# Editing a minibinder against an archaeal dihydrofolate reductase

Our target is a dihydrofolate reductase from the DPANN group: MDLVLIAAVAENNVIGYQRKMPWHIPVDLQHFKELTTPYPVIMGRETFESIPEMFRPLPNRPNIVLTNNSAYYSDNIHVAHSIENALEQAEILNNKKAYVIGGEKVFKETLPLAQTLEITEVHREYNGDTFFPEINPKMWVETQRTTHSTVDQQPSFSFVSYGRII

We start from this 72-residue minibinder: MTKETAKKLAEKLEELYEETGDPLDVAEKMIDIIDKNGIEDADEIKTHLDYAAGFDDDEAIDYAIEYLRNVR

On the target, the site includes a stretch from Lys20 to Lys33, a largely hydrophobic stretch from Ile51 to Arg61, and a polar loop from Asp152 to Gln154. The binder faces it with helices 2, 3 and 4. Every structure and outcome here is predicted by computer, and no binding was measured.

We compare each design with the best so far, the template. Edits always refer to the binder. Both chains have a Phe55, so watch whose is meant.

## Design 1

We begin with p.Lys36Arg, p.His48Phe and p.Asp57Asn. Lys36 forms a salt bridge with target Asp152, His48 touches target Met54, and Asp57 touches target Phe55.

Predicted affinity is about the same, and the template stays. Arg36 loses the bridge, Phe48 shifts to target Pro52, and Asn57 keeps its contact. The bridge may be dispensable, or the effects may cancel.

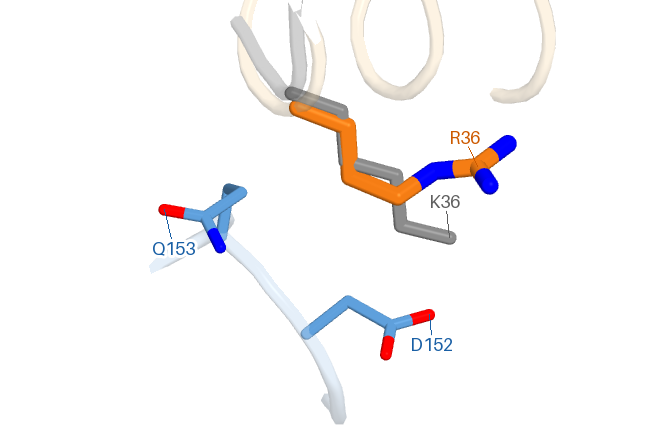
Here is p.Lys36Arg beside target Asp152 and Gln153, with the old side chain gray, the new orange and the target blue. Each close-up shows one of several predicted models, with close polar atoms joined by dashes; only those that persist from model to model count as bonds in the text.

## Design 2

Next come p.Asp32Tyr and p.Tyr51Met. Asp32 sits near the like-charged target Asp152, while Tyr51, on helix 3, lies against target Leu29, Ile51, Pro52 and Phe55.

This is a poorer predicted binder. Tyr32 removes the charge conflict, but Met51 loses target Ile51. A flexible chain may fill this hydrophobic patch less well than a ring, though either edit could be responsible.

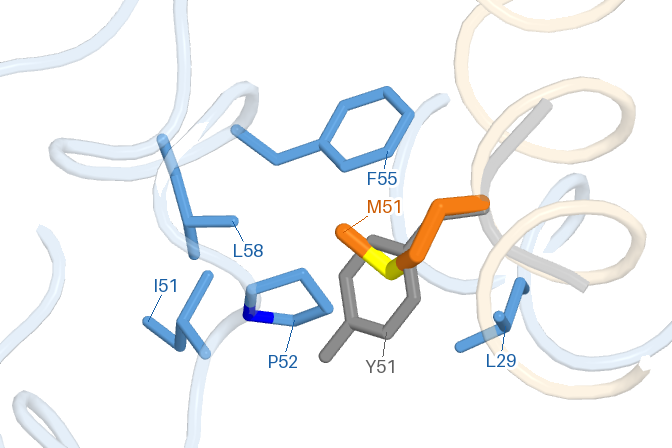
We see p.Tyr51Met among target Leu29, Ile51, Pro52, Phe55 and Leu58.

## Design 3

Now take p.Tyr51Arg with p.Phe55His. Tyr51 occupies that patch, and binder Phe55, a turn along, touches target Lys33, Phe55, Pro59 and Arg61.

Predicted affinity is far lower, and the binder cannot be placed reliably. Charged and polar groups probably suit this greasy surface badly.

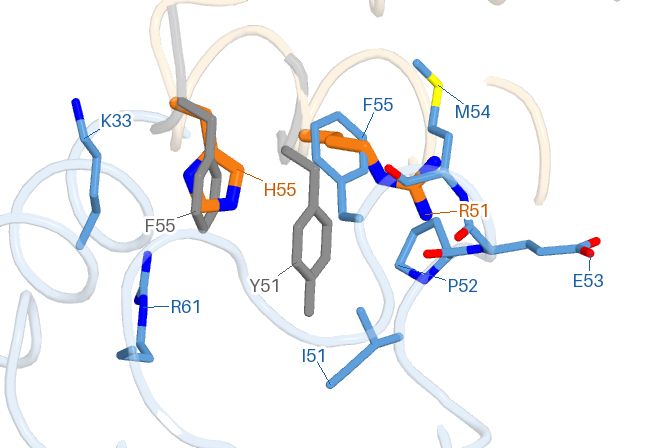
Overlaid on the template's pose, p.Tyr51Arg and p.Phe55His appear near target Lys33, Ile51, Pro52, Phe55 and Arg61.

## Design 4

The lone edit is p.Glu59His, on helix 4, where the glutamate only grazes target Met54.

We get a better predicted binder, which becomes the template. His59 makes no stable contact itself. Elsewhere, binder Glu44 pairs with target Lys20 and binder Ala52 meets target Phe55, while some other contacts fade. The benefit may be indirect.

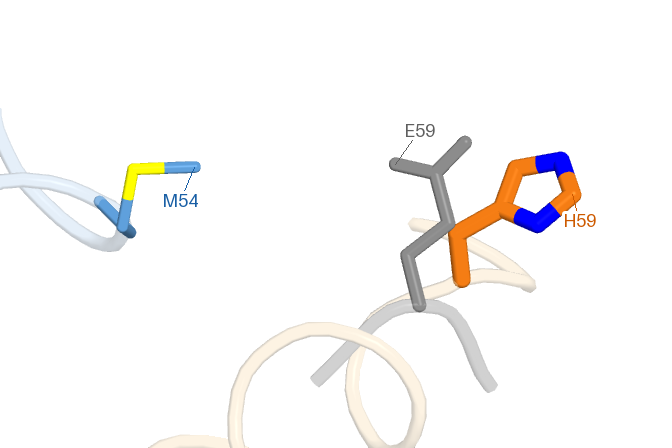
This view shows p.Glu59His and target Met54.

## Design 5

Here we combine p.Glu44Asp, p.Lys46Tyr and p.Phe55Tyr. Glu44 pairs with target Lys20, Lys46 rests on target His24, and binder Phe55 meets target Phe55 and Pro59.

Predicted affinity is lower. All the new residues keep those partners, though binder Asp50 loses a hydrogen bond to the backbone of target Ile25. The contacts single out no culprit.

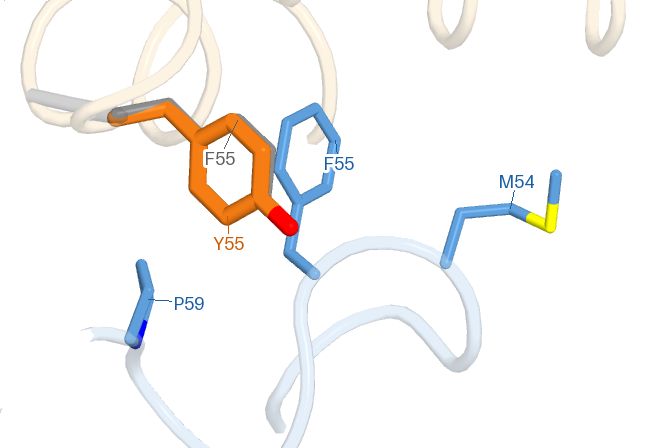
Target Met54, Phe55 and Pro59 are drawn around p.Phe55Tyr.

## Design 6

Consider p.His48Ala and p.Phe55Ile. Both original rings touch target Phe55, with His48 also reaching target Pro52 and the phenylalanine target Pro59.

The result is a poorer predicted binder. Ala48 scarcely reaches the target, Ile55 keeps its partners, and binder Glu44 loses its salt bridge. Smaller side chains plausibly cover this surface less fully.

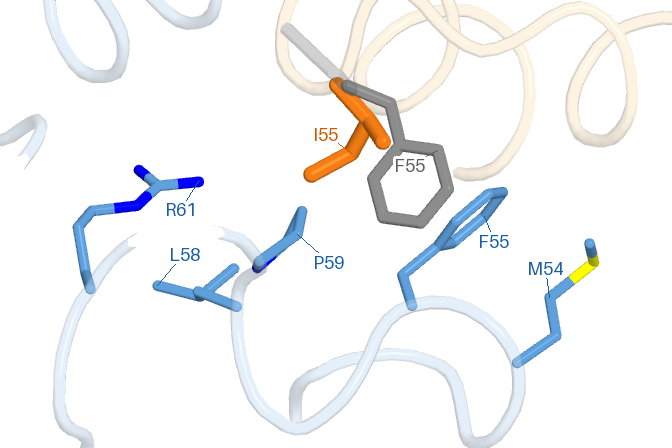
Here p.Phe55Ile appears with target Met54, Phe55, Leu58, Pro59 and Arg61.

## Design 7

This design joins p.Glu28Val, p.Lys46Leu and p.Phe55Ile. The original residues touch target Pro26, His24, and Phe55 with Pro59, respectively.

Predicted affinity is much lower. Those contacts persist, while binder His48 loses target Pro52 and binder Ala52 loses target Phe55. Helix 3 may sit less snugly, but the size of the drop is unexplained.

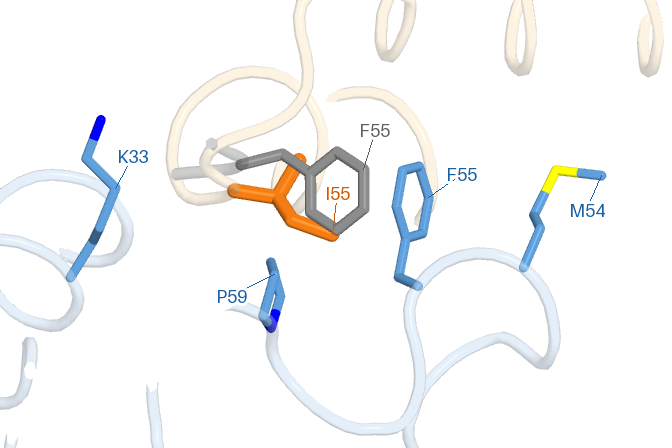
We see p.Phe55Ile beside target Lys33, Met54, Phe55 and Pro59.

## Design 8

We turn to p.Lys3Arg, p.Asp50Ser and p.Tyr51Trp. Lys3 has no lasting target contact, Asp50 hydrogen-bonds to target His24 and the Ile25 backbone, and Tyr51 lies in the hydrophobic patch.

Predicted affinity is higher, and all three edits enter the template. Arg3 remains unengaged, and Ser50 trades the hydrogen bonds for contact with target Pro26. Trp51 keeps the tyrosine's partners and adds target Leu58, while binder Phe55 gains target Phe32, Lys33 and Leu58. Fuller packing by the larger ring is a plausible reason, although that edit is not tested alone.

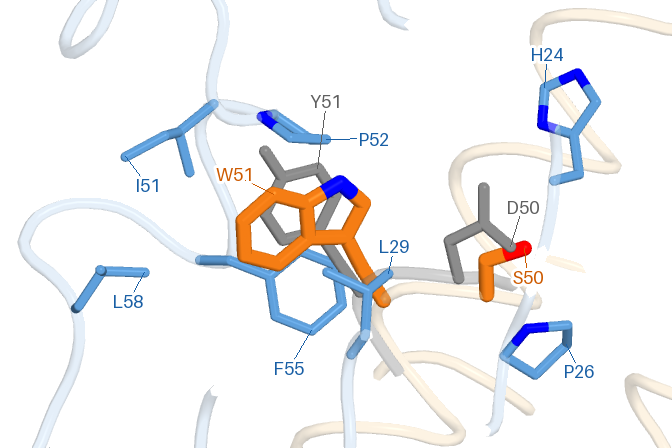
Target His24, Pro26, Leu29, Ile51, Pro52, Phe55 and Leu58 surround p.Asp50Ser and p.Tyr51Trp.

## Design 9

On helix 2, p.Leu24Arg replaces a leucine resting on target Pro26 and Val27.

That gives a poorer predicted binder. Arg24 meets target Gln30 instead, and binder Ala27 and Ile31 both lose target Pro26. The leucine probably helps seat the helix on this nonpolar spot.

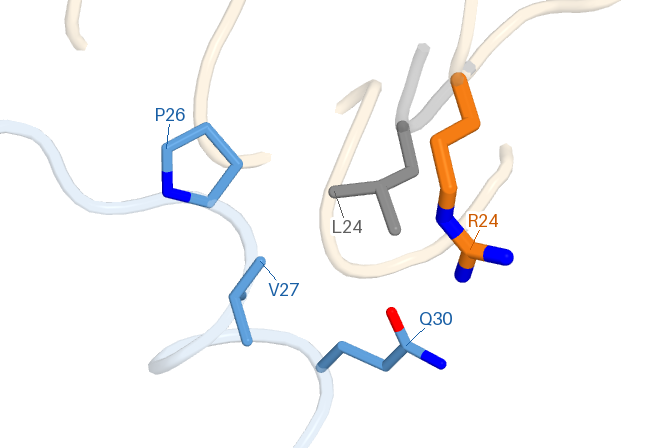
This is p.Leu24Arg near target Pro26, Val27 and Gln30.

## Design 10

With p.His48Asn we change a residue that now just brushes target Phe55.

Predicted affinity is lower. Asn48 finds no lasting partner, binder Ala53 loses target Pro26, and binder Phe55 loses target Phe32. The histidine may support neighbouring packing more than its own light contact suggests.

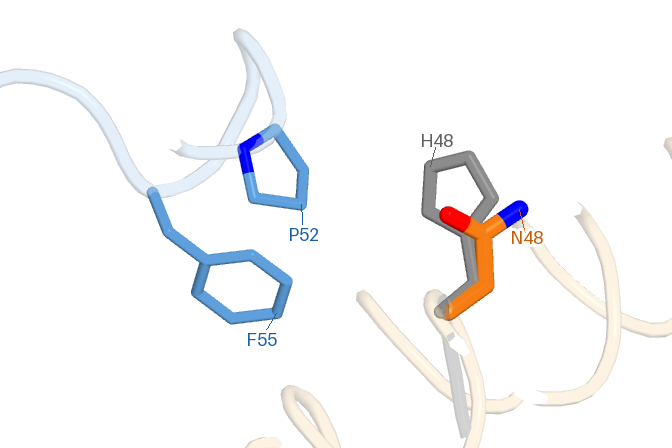
Target Pro52 and Phe55 accompany p.His48Asn.

## Design 11

Now we apply p.Ile31Val, p.Trp51Phe and p.Phe55Ile. Ile31 touches target Pro26, while the two rings span the hydrophobic patch, both reaching target Leu58.

This is a far poorer predicted binder. Val31 moves to target Gln154, Phe51 loses target Leu58, and Ile55 keeps only target Phe55 and Pro59. Every replacement is hydrophobic but smaller, suggesting that size and shape matter too.

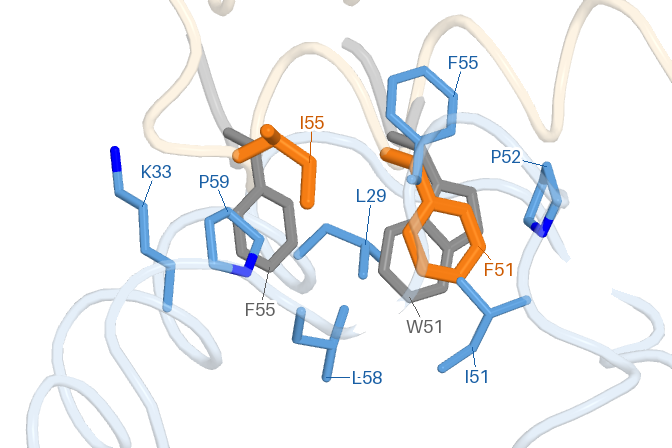
Here p.Trp51Phe and p.Phe55Ile face target Leu29, Lys33, Ile51, Pro52, Phe55, Leu58 and Pro59.

## Design 12

What does p.Phe55Ile do alone? The template's ring touches target Phe32, Lys33, Phe55, Leu58, Pro59 and Arg61.

Predicted affinity is lower. Ile55 loses target Phe32, Lys33 and Arg61, probably because it lacks the ring's reach. The drop is milder than in design 11, so the other edits there seem to add a cost.

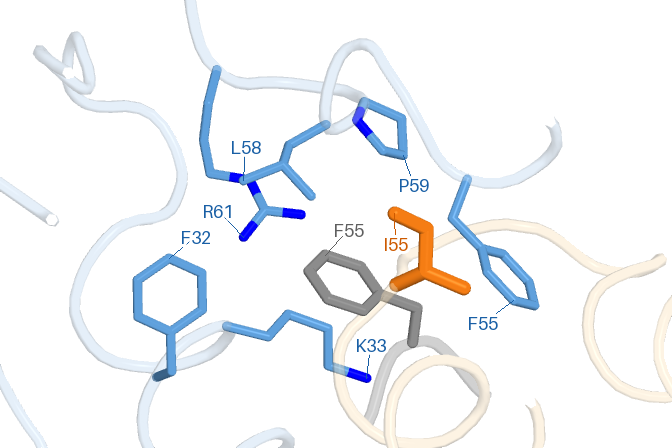
We see p.Phe55Ile with target Phe32, Lys33, Phe55, Leu58, Pro59 and Arg61.

## Design 13

The edits are p.Asp32Ser and p.Asp56Gly. Asp32 skims target Val151 and Gln154, and Asp56, in the loop after helix 3, has no stable partner.

A better predicted binder emerges and becomes the template. Ser32 grazes target Asp152 and Gln154, Gly56 grazes target Phe55, and binder His48 gains target Met54. Removing negative charge near target Asp152 may help, as may a more flexible loop; we cannot separate the two.

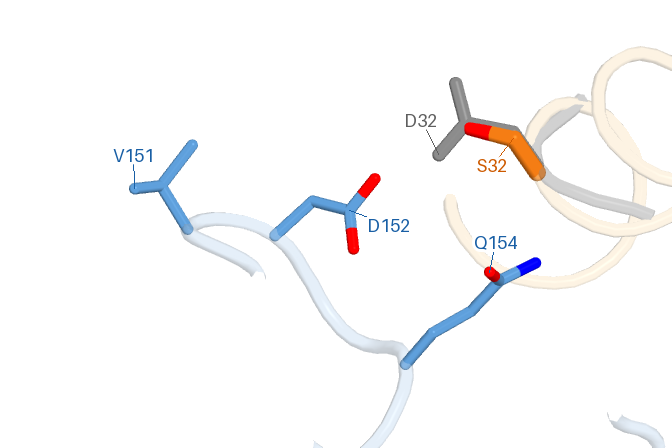
This view places p.Asp32Ser beside target Val151, Asp152 and Gln154.

## Design 14

Next are p.Ile31Val, p.His48Asn and p.Tyr63Lys. Ile31 touches target Pro26, His48 target Met54 and Phe55, and Tyr63 target Met54.

Predicted affinity is far lower. Val31 and Lys63 make only glancing contacts, Asn48 has no stable one, and binder Gly54 loses its backbone hydrogen bond to target Lys33. Loosening several places at once may compound the cost.

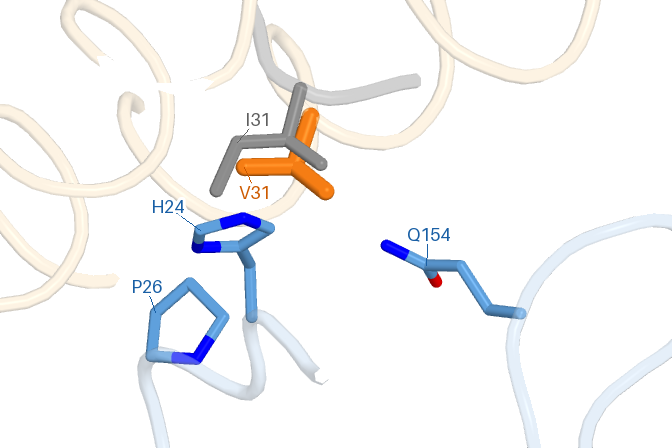
Target His24, Pro26 and Gln154 are shown with p.Ile31Val.

## Design 15

Take p.Lys36Glu, p.Trp51Lys and p.Phe55Ile together. Lys36 lightly touches target Asp152 and Gln153, and the two rings cover the hydrophobic patch.

We get a much poorer predicted binder, with no dependable placement on the target. As in design 3, a charge at binder position 51 is a likely problem, though the other edits may contribute.

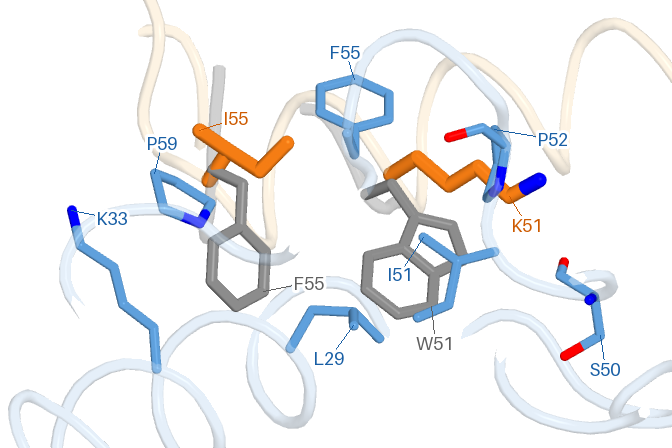
Superposed on the template's pose, p.Trp51Lys and p.Phe55Ile appear near target Leu29, Lys33, Ile51, Pro52, Phe55 and Pro59.

## Design 16

Along helix 3 we make p.Thr47Val, p.His48Phe and p.Ala53Leu. Thr47 skims target His24 and Pro52, His48 touches target Met54 and Phe55, and Ala53 meets target Pro26.

Predicted affinity is much lower. The new residues keep these contacts, but binder Phe55 loses target Phe32 and Lys33. Added bulk, perhaps at position 53, may nudge the helix away.

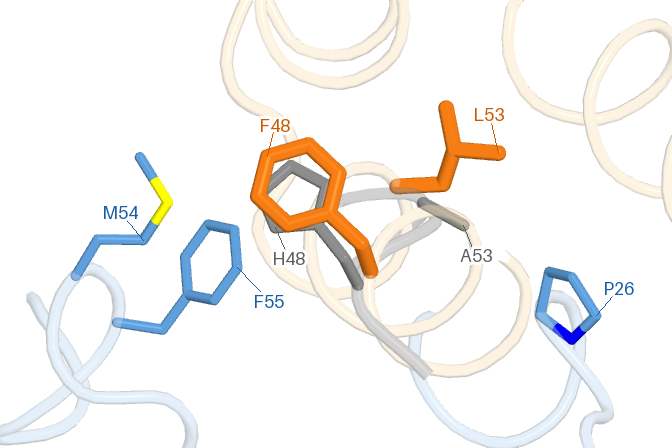
Here are p.His48Phe and p.Ala53Leu with target Pro26, Met54 and Phe55.

## Design 17

On its own, p.Tyr63Lys replaces the helix 4 ring lying against target Met54.

Predicted affinity is essentially unchanged, and the template stays. Lys63 hardly reaches target Met54, but binder Ala60 picks up that contact, perhaps compensating. The loss in design 14 therefore probably owes more to its other edits.

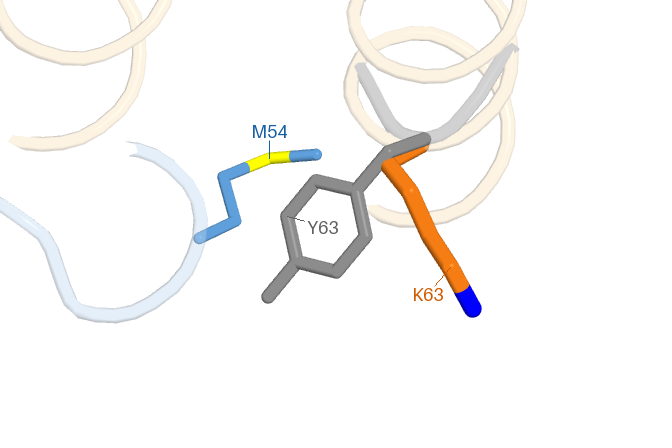
We see p.Tyr63Lys next to target Met54.

## What this target wants

The best overall is design 13, a far better predicted binder than the start, with a confidently modelled interface. It carries p.Lys3Arg, p.Asp32Ser, p.Asp50Ser, p.Tyr51Trp, p.Asp56Gly and p.Glu59His.

Its sequence is: MTRETAKKLAEKLEELYEETGDPLDVAEKMISIIDKNGIEDADEIKTHLSWAAGFGDDHAIDYAIEYLRNVR

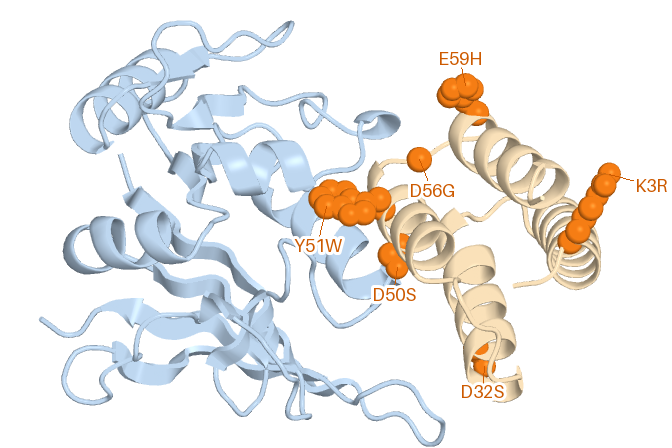
The final complex shows the target in pale blue and the binder in pale orange, with orange spheres marking side chains that differ from the start.

The predictions favor large aromatic side chains on helix 3: tryptophan at binder position 51, against target Leu29, Ile51, Pro52, Phe55 and Leu58, and phenylalanine at 55, extending to target Phe32, Lys33 and Arg61. Around target Pro26, they favor leucine at binder position 24 and, less certainly, isoleucine at 31 and a small residue at 53.

Histidine is favored at binder positions 48 and 59, near target Met54, and binder Asp43 pairs with target Lys20 in both the starting and final models. Serines at 32 and 50 and glycine at 56 are supported only in combination with other edits, while position 63 tolerates lysine.

The predictions argue against charge at binder position 51, arginine at 24, asparagine at 48, and trading the ring at 55 for a smaller hydrophobic side chain.